The target is a DUF4124 domain-containing protein from Gammaproteobacteria, possibly just one domain of it.

Target sequence: MCIRDSPLPPSTPAPTIQQKPADPEQKAIDDKVKQQVAKEEAERKQFCEETRNNLAQLKNNPRVRVDEGKGELRRLGEEERQERIAKAEKAIQENCR

The binder is a nanobody (VHH), starting from: EVQLLESGGGEVQPGGSLRLSCAASGFTLSRSEMSWYRQAPGKQREWVSYISLYGDTNYAESVKGRFTISRDNAKNTLYLQMSSLRAEDTAVYYCAKDLGVYSTDPDGKPEYVWGQGTLVTVKP

The site centres on a target loop that includes Arg65 to Leu73, flanked by helices bearing Phe47, Leu58, Arg84 and Lys87. Numbering is sequential along each chain and follows no antibody scheme. Every structure and every effect on binding described here is computed, not measured. Each variant is built from the incumbent, the best design so far, and its replacements are kept only if it does better.

Problem: Are R31I and T104I together likely to make the binder stickier toward the target?

Solution: No, likely unchanged, so the incumbent stays. In CDR1, Ile31 rests on target Phe47 as arginine does and adds Gln46; in CDR3, Ile104 keeps threonine's contact with target Asn61. New contacts from binder Thr28, Leu53 and Tyr54 bring no net gain.

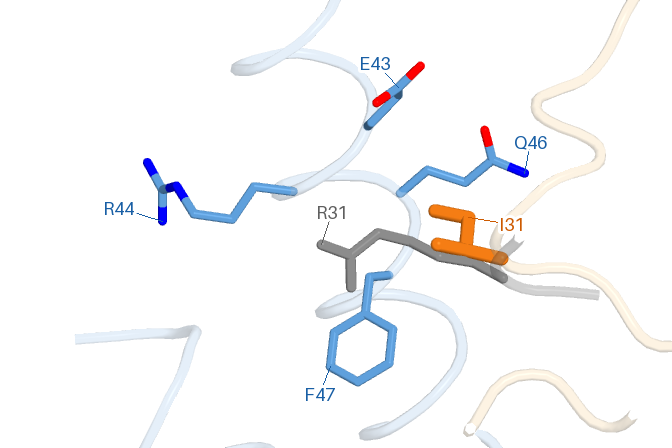
R31I near target Gln46 and Phe47, with the old side chain gray, the new one orange and target residues blue. Each close-up shows one of several predicted models, with close polar atoms joined by dashes; the text follows the consensus of the predictions, so the two can differ.

Problem: Would you expect Y112Q to loosen the binder's hold?

Solution: Yes, the predicted hold loosens greatly. Tyr112 in CDR3 lies against target Asp67 and hydrogen-bonds to it, whereas the glutamine variant cannot be placed reliably. Glutamine can also donate hydrogen bonds, so the ring's reach and surface probably matter.

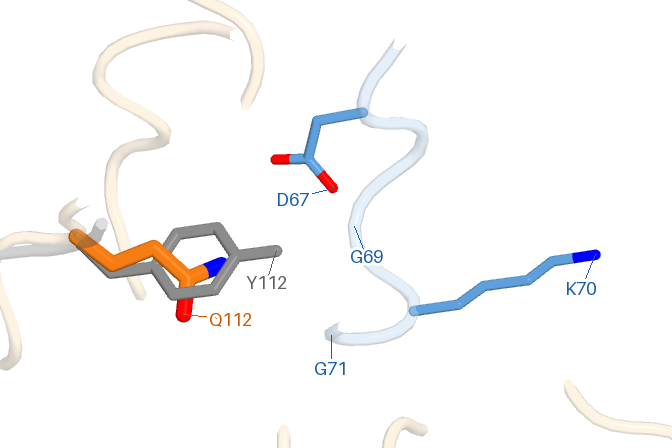
Y112Q overlaid on the incumbent's pose, near target Asp67 and Gly69.

Problem: Is the P110Y variant predicted to bind less well than the incumbent?

Solution: Yes, far weaker binding is predicted. Pro110 in CDR3 nestles against target Asp67, Gly71 and Leu73. With tyrosine no dependable complex emerges, suggesting that this spot suits a compact, rigid residue.

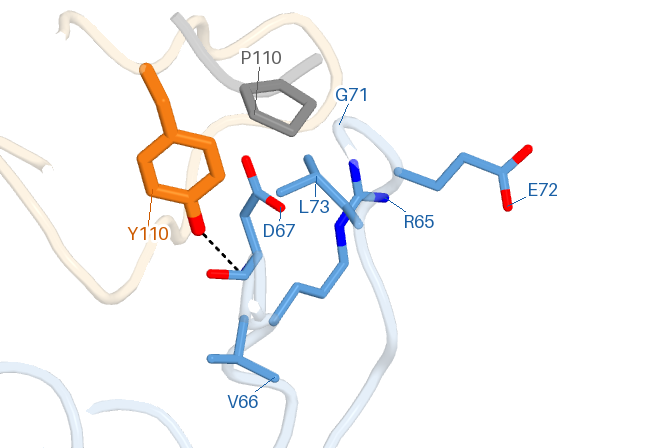
P110Y beside target Asp67, Gly71 and Leu73.

Problem: Does R31Q weaken predicted binding?

Solution: Yes, predicted binding falls sharply. Binder Arg31 leans on target Phe47, while the glutamine variant has no clear placement. Since isoleucine is tolerated alongside T104I, nonpolar contact may matter more here than charge, and glutamine may offer too little.

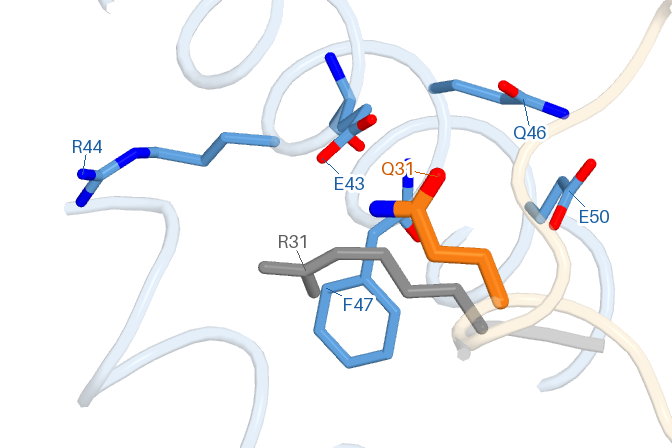
R31Q overlaid on the incumbent's pose, near target Glu43 and Phe47.

Problem: Are D98H and P110H likely to make the binder stickier?

Solution: No, likely less sticky. Both original CDR3 residues touch target Asp67, and the variant's contacts are uncertain. Histidine removes the like-charge pairing at binder position 98 but adds bulk at 110; their effects cannot be separated.

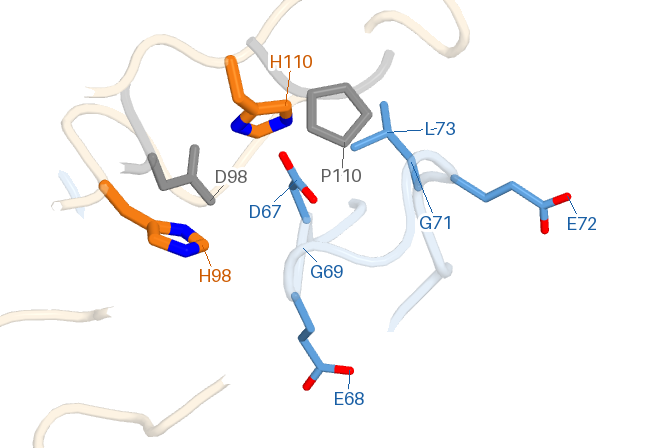
D98H and P110H near target Asp67, Gly71 and Leu73.

Problem: Would you expect R31Y with P110L to loosen the hold?

Solution: Yes, a much looser hold is expected. Binder Arg31 meets target Phe47 and binder Pro110 meets the target loop, but the variant yields no trustworthy arrangement. Hydrophobic side chains alone seem insufficient, though either replacement could be responsible.

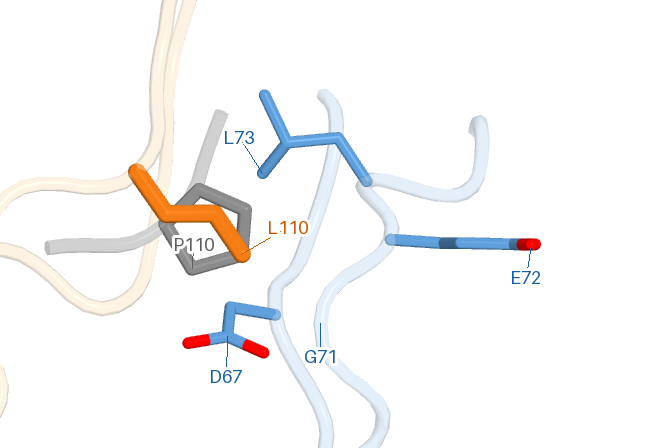
P110L beside target Asp67, Gly71 and Leu73.

Problem: Is weaker binding expected from the Y102P variant?

Solution: Yes, much weaker binding is expected. Tyr102 in CDR3 sits among target Asn54, Gln57, Leu58, Val64, Val66 and Arg84, hydrogen-bonding to the last. The variant finds no convincing fit, plausibly because proline cannot fill this pocket and constrains the neighbouring backbone.

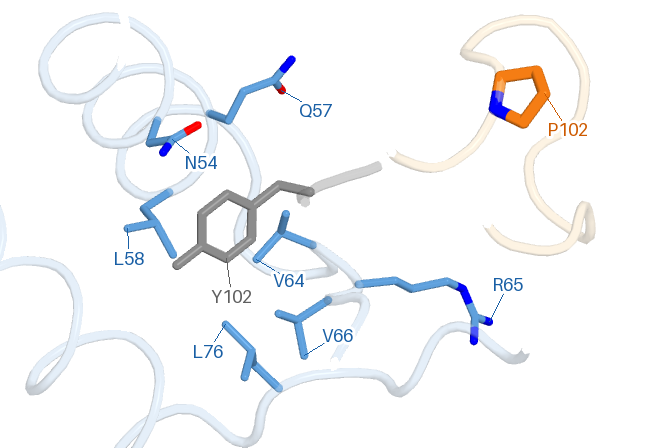
Y102P overlaid on the incumbent's pose, among target Leu58, Val64 and Val66.

Problem: Does P106Y weaken computed binding?

Solution: Yes, a large loss is predicted. Pro106 in CDR3 only grazes target Arg65, and the variant's position is unresolved. So slight a contact does not explain the loss; proline may help shape CDR3.

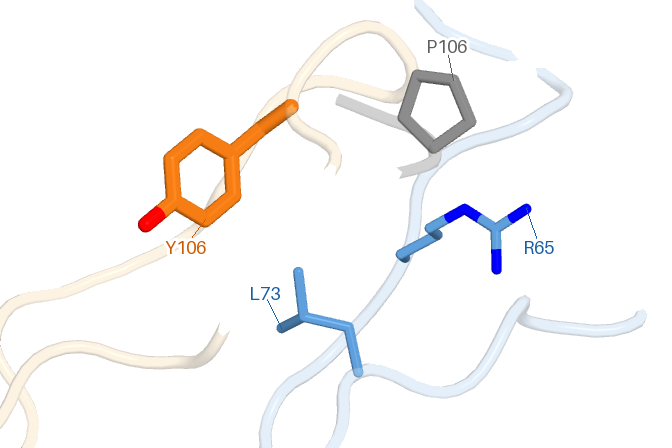
P106Y overlaid on the incumbent's pose, near target Arg65 and Leu73.

Problem: Is Y50E likely to make the binder stickier?

Solution: No, likely far less sticky. Tyr50 in CDR2 lies against target Glu68, and the variant cannot be located with confidence. Trading an aromatic surface for an acid beside another acid probably costs packing and adds repulsion.

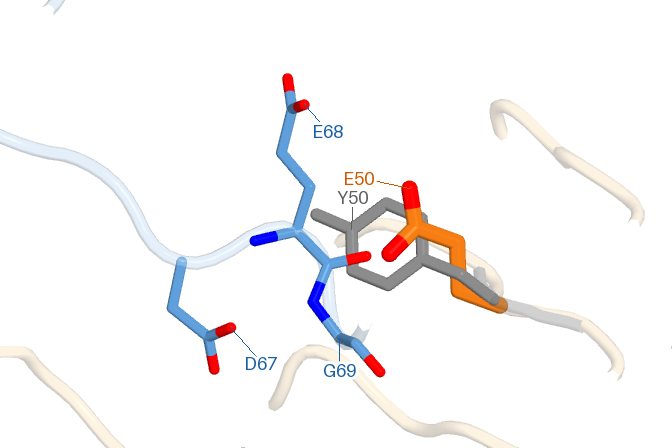
Y50E overlaid on the incumbent's pose, beside target Asp67, Glu68 and Gly69.

Problem: Would you expect S103W to loosen the hold?

Solution: Yes, the modelled hold loosens. Ser103 in CDR3 forms a backbone-to-backbone hydrogen bond with target Arg65. The variant's geometry is uncertain, but a bulky indole may hinder that close approach.

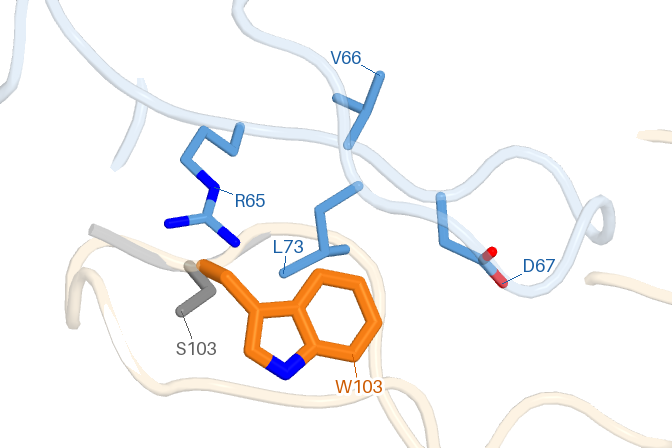
S103W near target Arg65, Val66 and Leu73.

Problem: Is the variant with Y102L and S103A expected to bind less well?

Solution: Yes, far weaker binding is predicted, with no reliable bound structure. Leucine lacks the ring that binder Tyr102 sets in the pocket and its hydrogen-bonding hydroxyl. Alanine could in principle keep the backbone bond to target Arg65, so Y102L is the likelier cause, though it is not isolated.

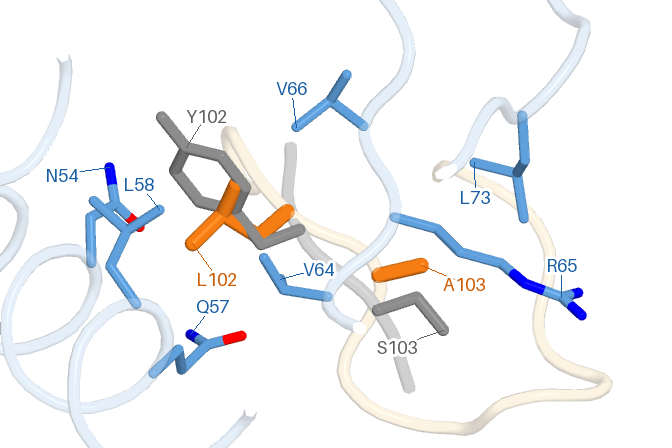
Y102L and S103A near target Leu58, Val64 and Arg65.

Problem: Does D98P with T104S weaken modelled binding?

Solution: No, predicted binding strengthens, and this variant becomes the incumbent. Binder Asp98 sits close to target Asp67, like charge against like, whereas Pro98 makes no lasting contact. Binder Ser104 still touches target Asn61. Elsewhere, binder Ser35 gains a hydrogen bond to the backbone of target Gly69, while binder Tyr112 loses its packing against Asp67. Relief of repulsion is a plausible reason, but neither replacement is tested alone.

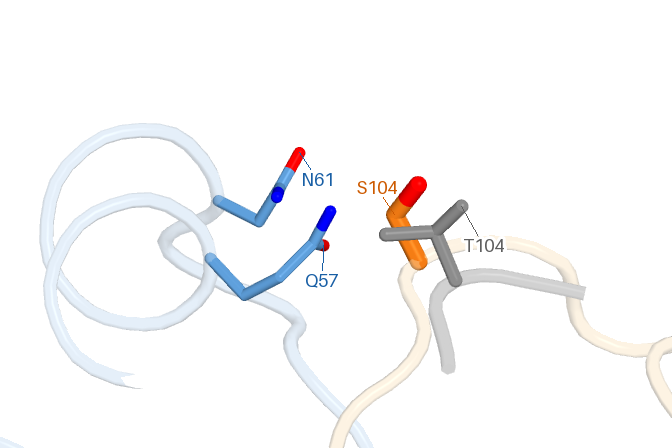
T104S near target Gln57 and Asn61.

Problem: Are Y50N and V101H likely to make the binder stickier?

Solution: No, likely less sticky. Binder Tyr50 covers target Glu68 and Gly69, contacts that Asn50 gives up, while His101 in CDR3 keeps valine's backbone bond to target Asp67. Binder Ser30 and Leu53 gain contacts, but Lys97 loses its salt bridge to target Glu50. The missing ring may contribute, consistent with Y50E.

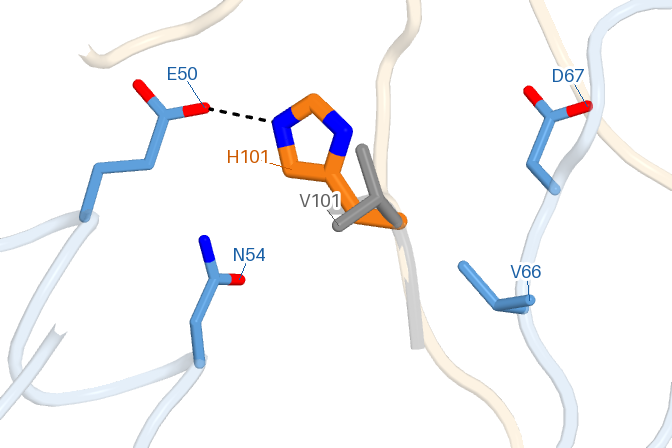
V101H near target Glu50, Val66 and Asp67.

Problem: Would you expect R31L with P110A to loosen the hold?

Solution: Yes, it is expected to loosen. Binder Leu31 still meets target Phe47 but lacks arginine's hydrogen bond to target Asn95. Binder Ala110 keeps target Asp67 but loses Gly71, whose backbone also loses its hydrogen bond from framework Tyr37. Either replacement, or both, could account for the decline.

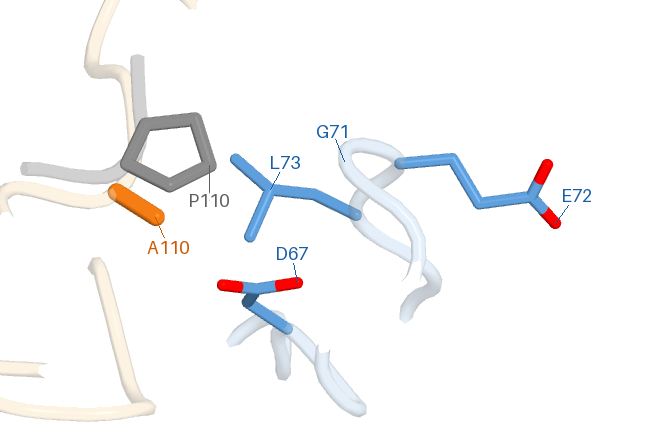
P110A beside target Asp67 and Gly71.

Problem: Is the E33D variant predicted to bind less well than the incumbent?

Solution: No; better binding is predicted, and E33D is kept. Glu33 in CDR1 has no persistent target contact, and the shorter Asp33 only brushes target Asp67. The contacts do not explain the gain.

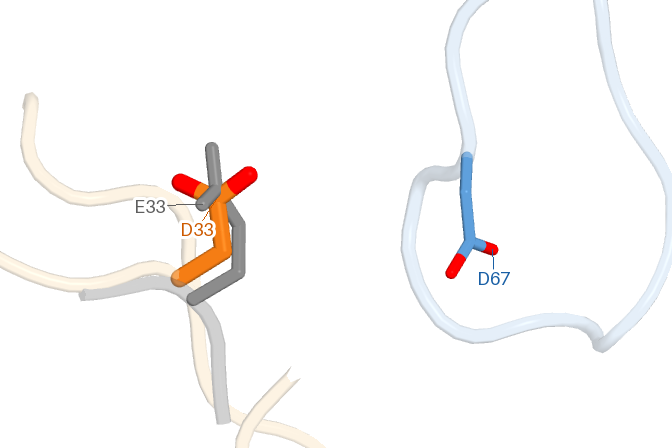
E33D near target Asp67.

Problem: Does G100R weaken predicted binding?

Solution: No, computed binding strengthens, and G100R is kept. Gly100 in CDR3 makes no regular target contact, and Arg100 only skims target Asp67. Binder Arg31, Pro106 and Pro110 gain contacts with target Arg44, Arg65 and Glu72 respectively, although the salt bridge from binder Lys97 to target Glu50 disappears. Arginine may complement the acidic loop, or replacing glycine may steady CDR3.

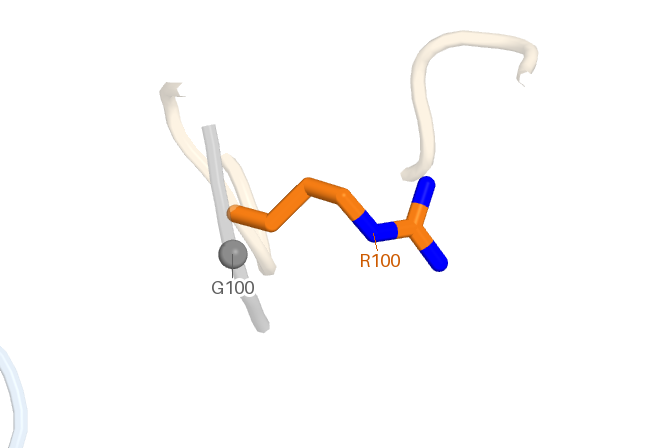
G100R, with no target residue close enough to be drawn.

The best design carries E33D, D98P, G100R and T104S, and is predicted to bind far better than the start, with a confidently modelled interface.

Final sequence: EVQLLESGGGEVQPGGSLRLSCAASGFTLSRSDMSWYRQAPGKQREWVSYISLYGDTNYAESVKGRFTISRDNAKNTLYLQMSSLRAEDTAVYYCAKPLRVYSSDPDGKPEYVWGQGTLVTVKP

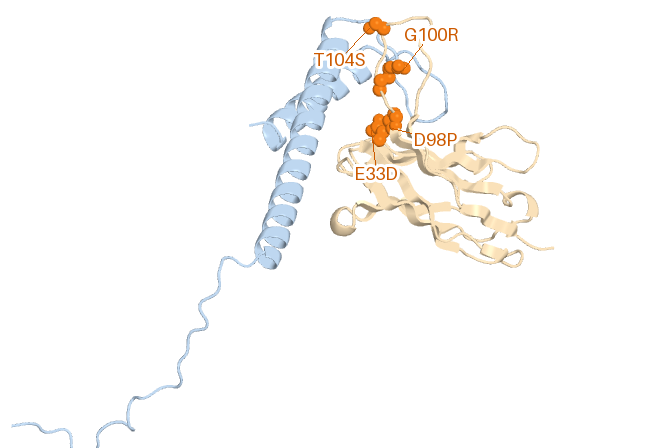
The final complex, with the target pale blue, the binder pale orange and side chains that differ from the start as orange spheres.

The predictions favor a binder whose CDR3 pairs backbones with target Arg65 and Asp67 through positions 103 and 101, with a small side chain at 103. They favor Tyr102 in the pocket around target Leu58 and Val66, Tyr112 against target Asp67, and prolines at binder positions 106 and 110. Framework Tyr37 and Trp47, with Tyr50 in CDR2, supply aromatic surfaces for the target stretch from Glu68 to Gly71. On the helices, binder Arg31 combines packing on target Phe47 with a hydrogen bond to Asn95, and binder Asp56 forms a salt bridge with target Lys87.

At positions with little direct contact, the predictions prefer binder Asp33, Arg100, and Pro98 together with Ser104. They argue against removing the tyrosine rings at 50, 102 or 112, adding bulk at 103, 106 or 110, and placing an acid at 50 or, more tentatively, at 98.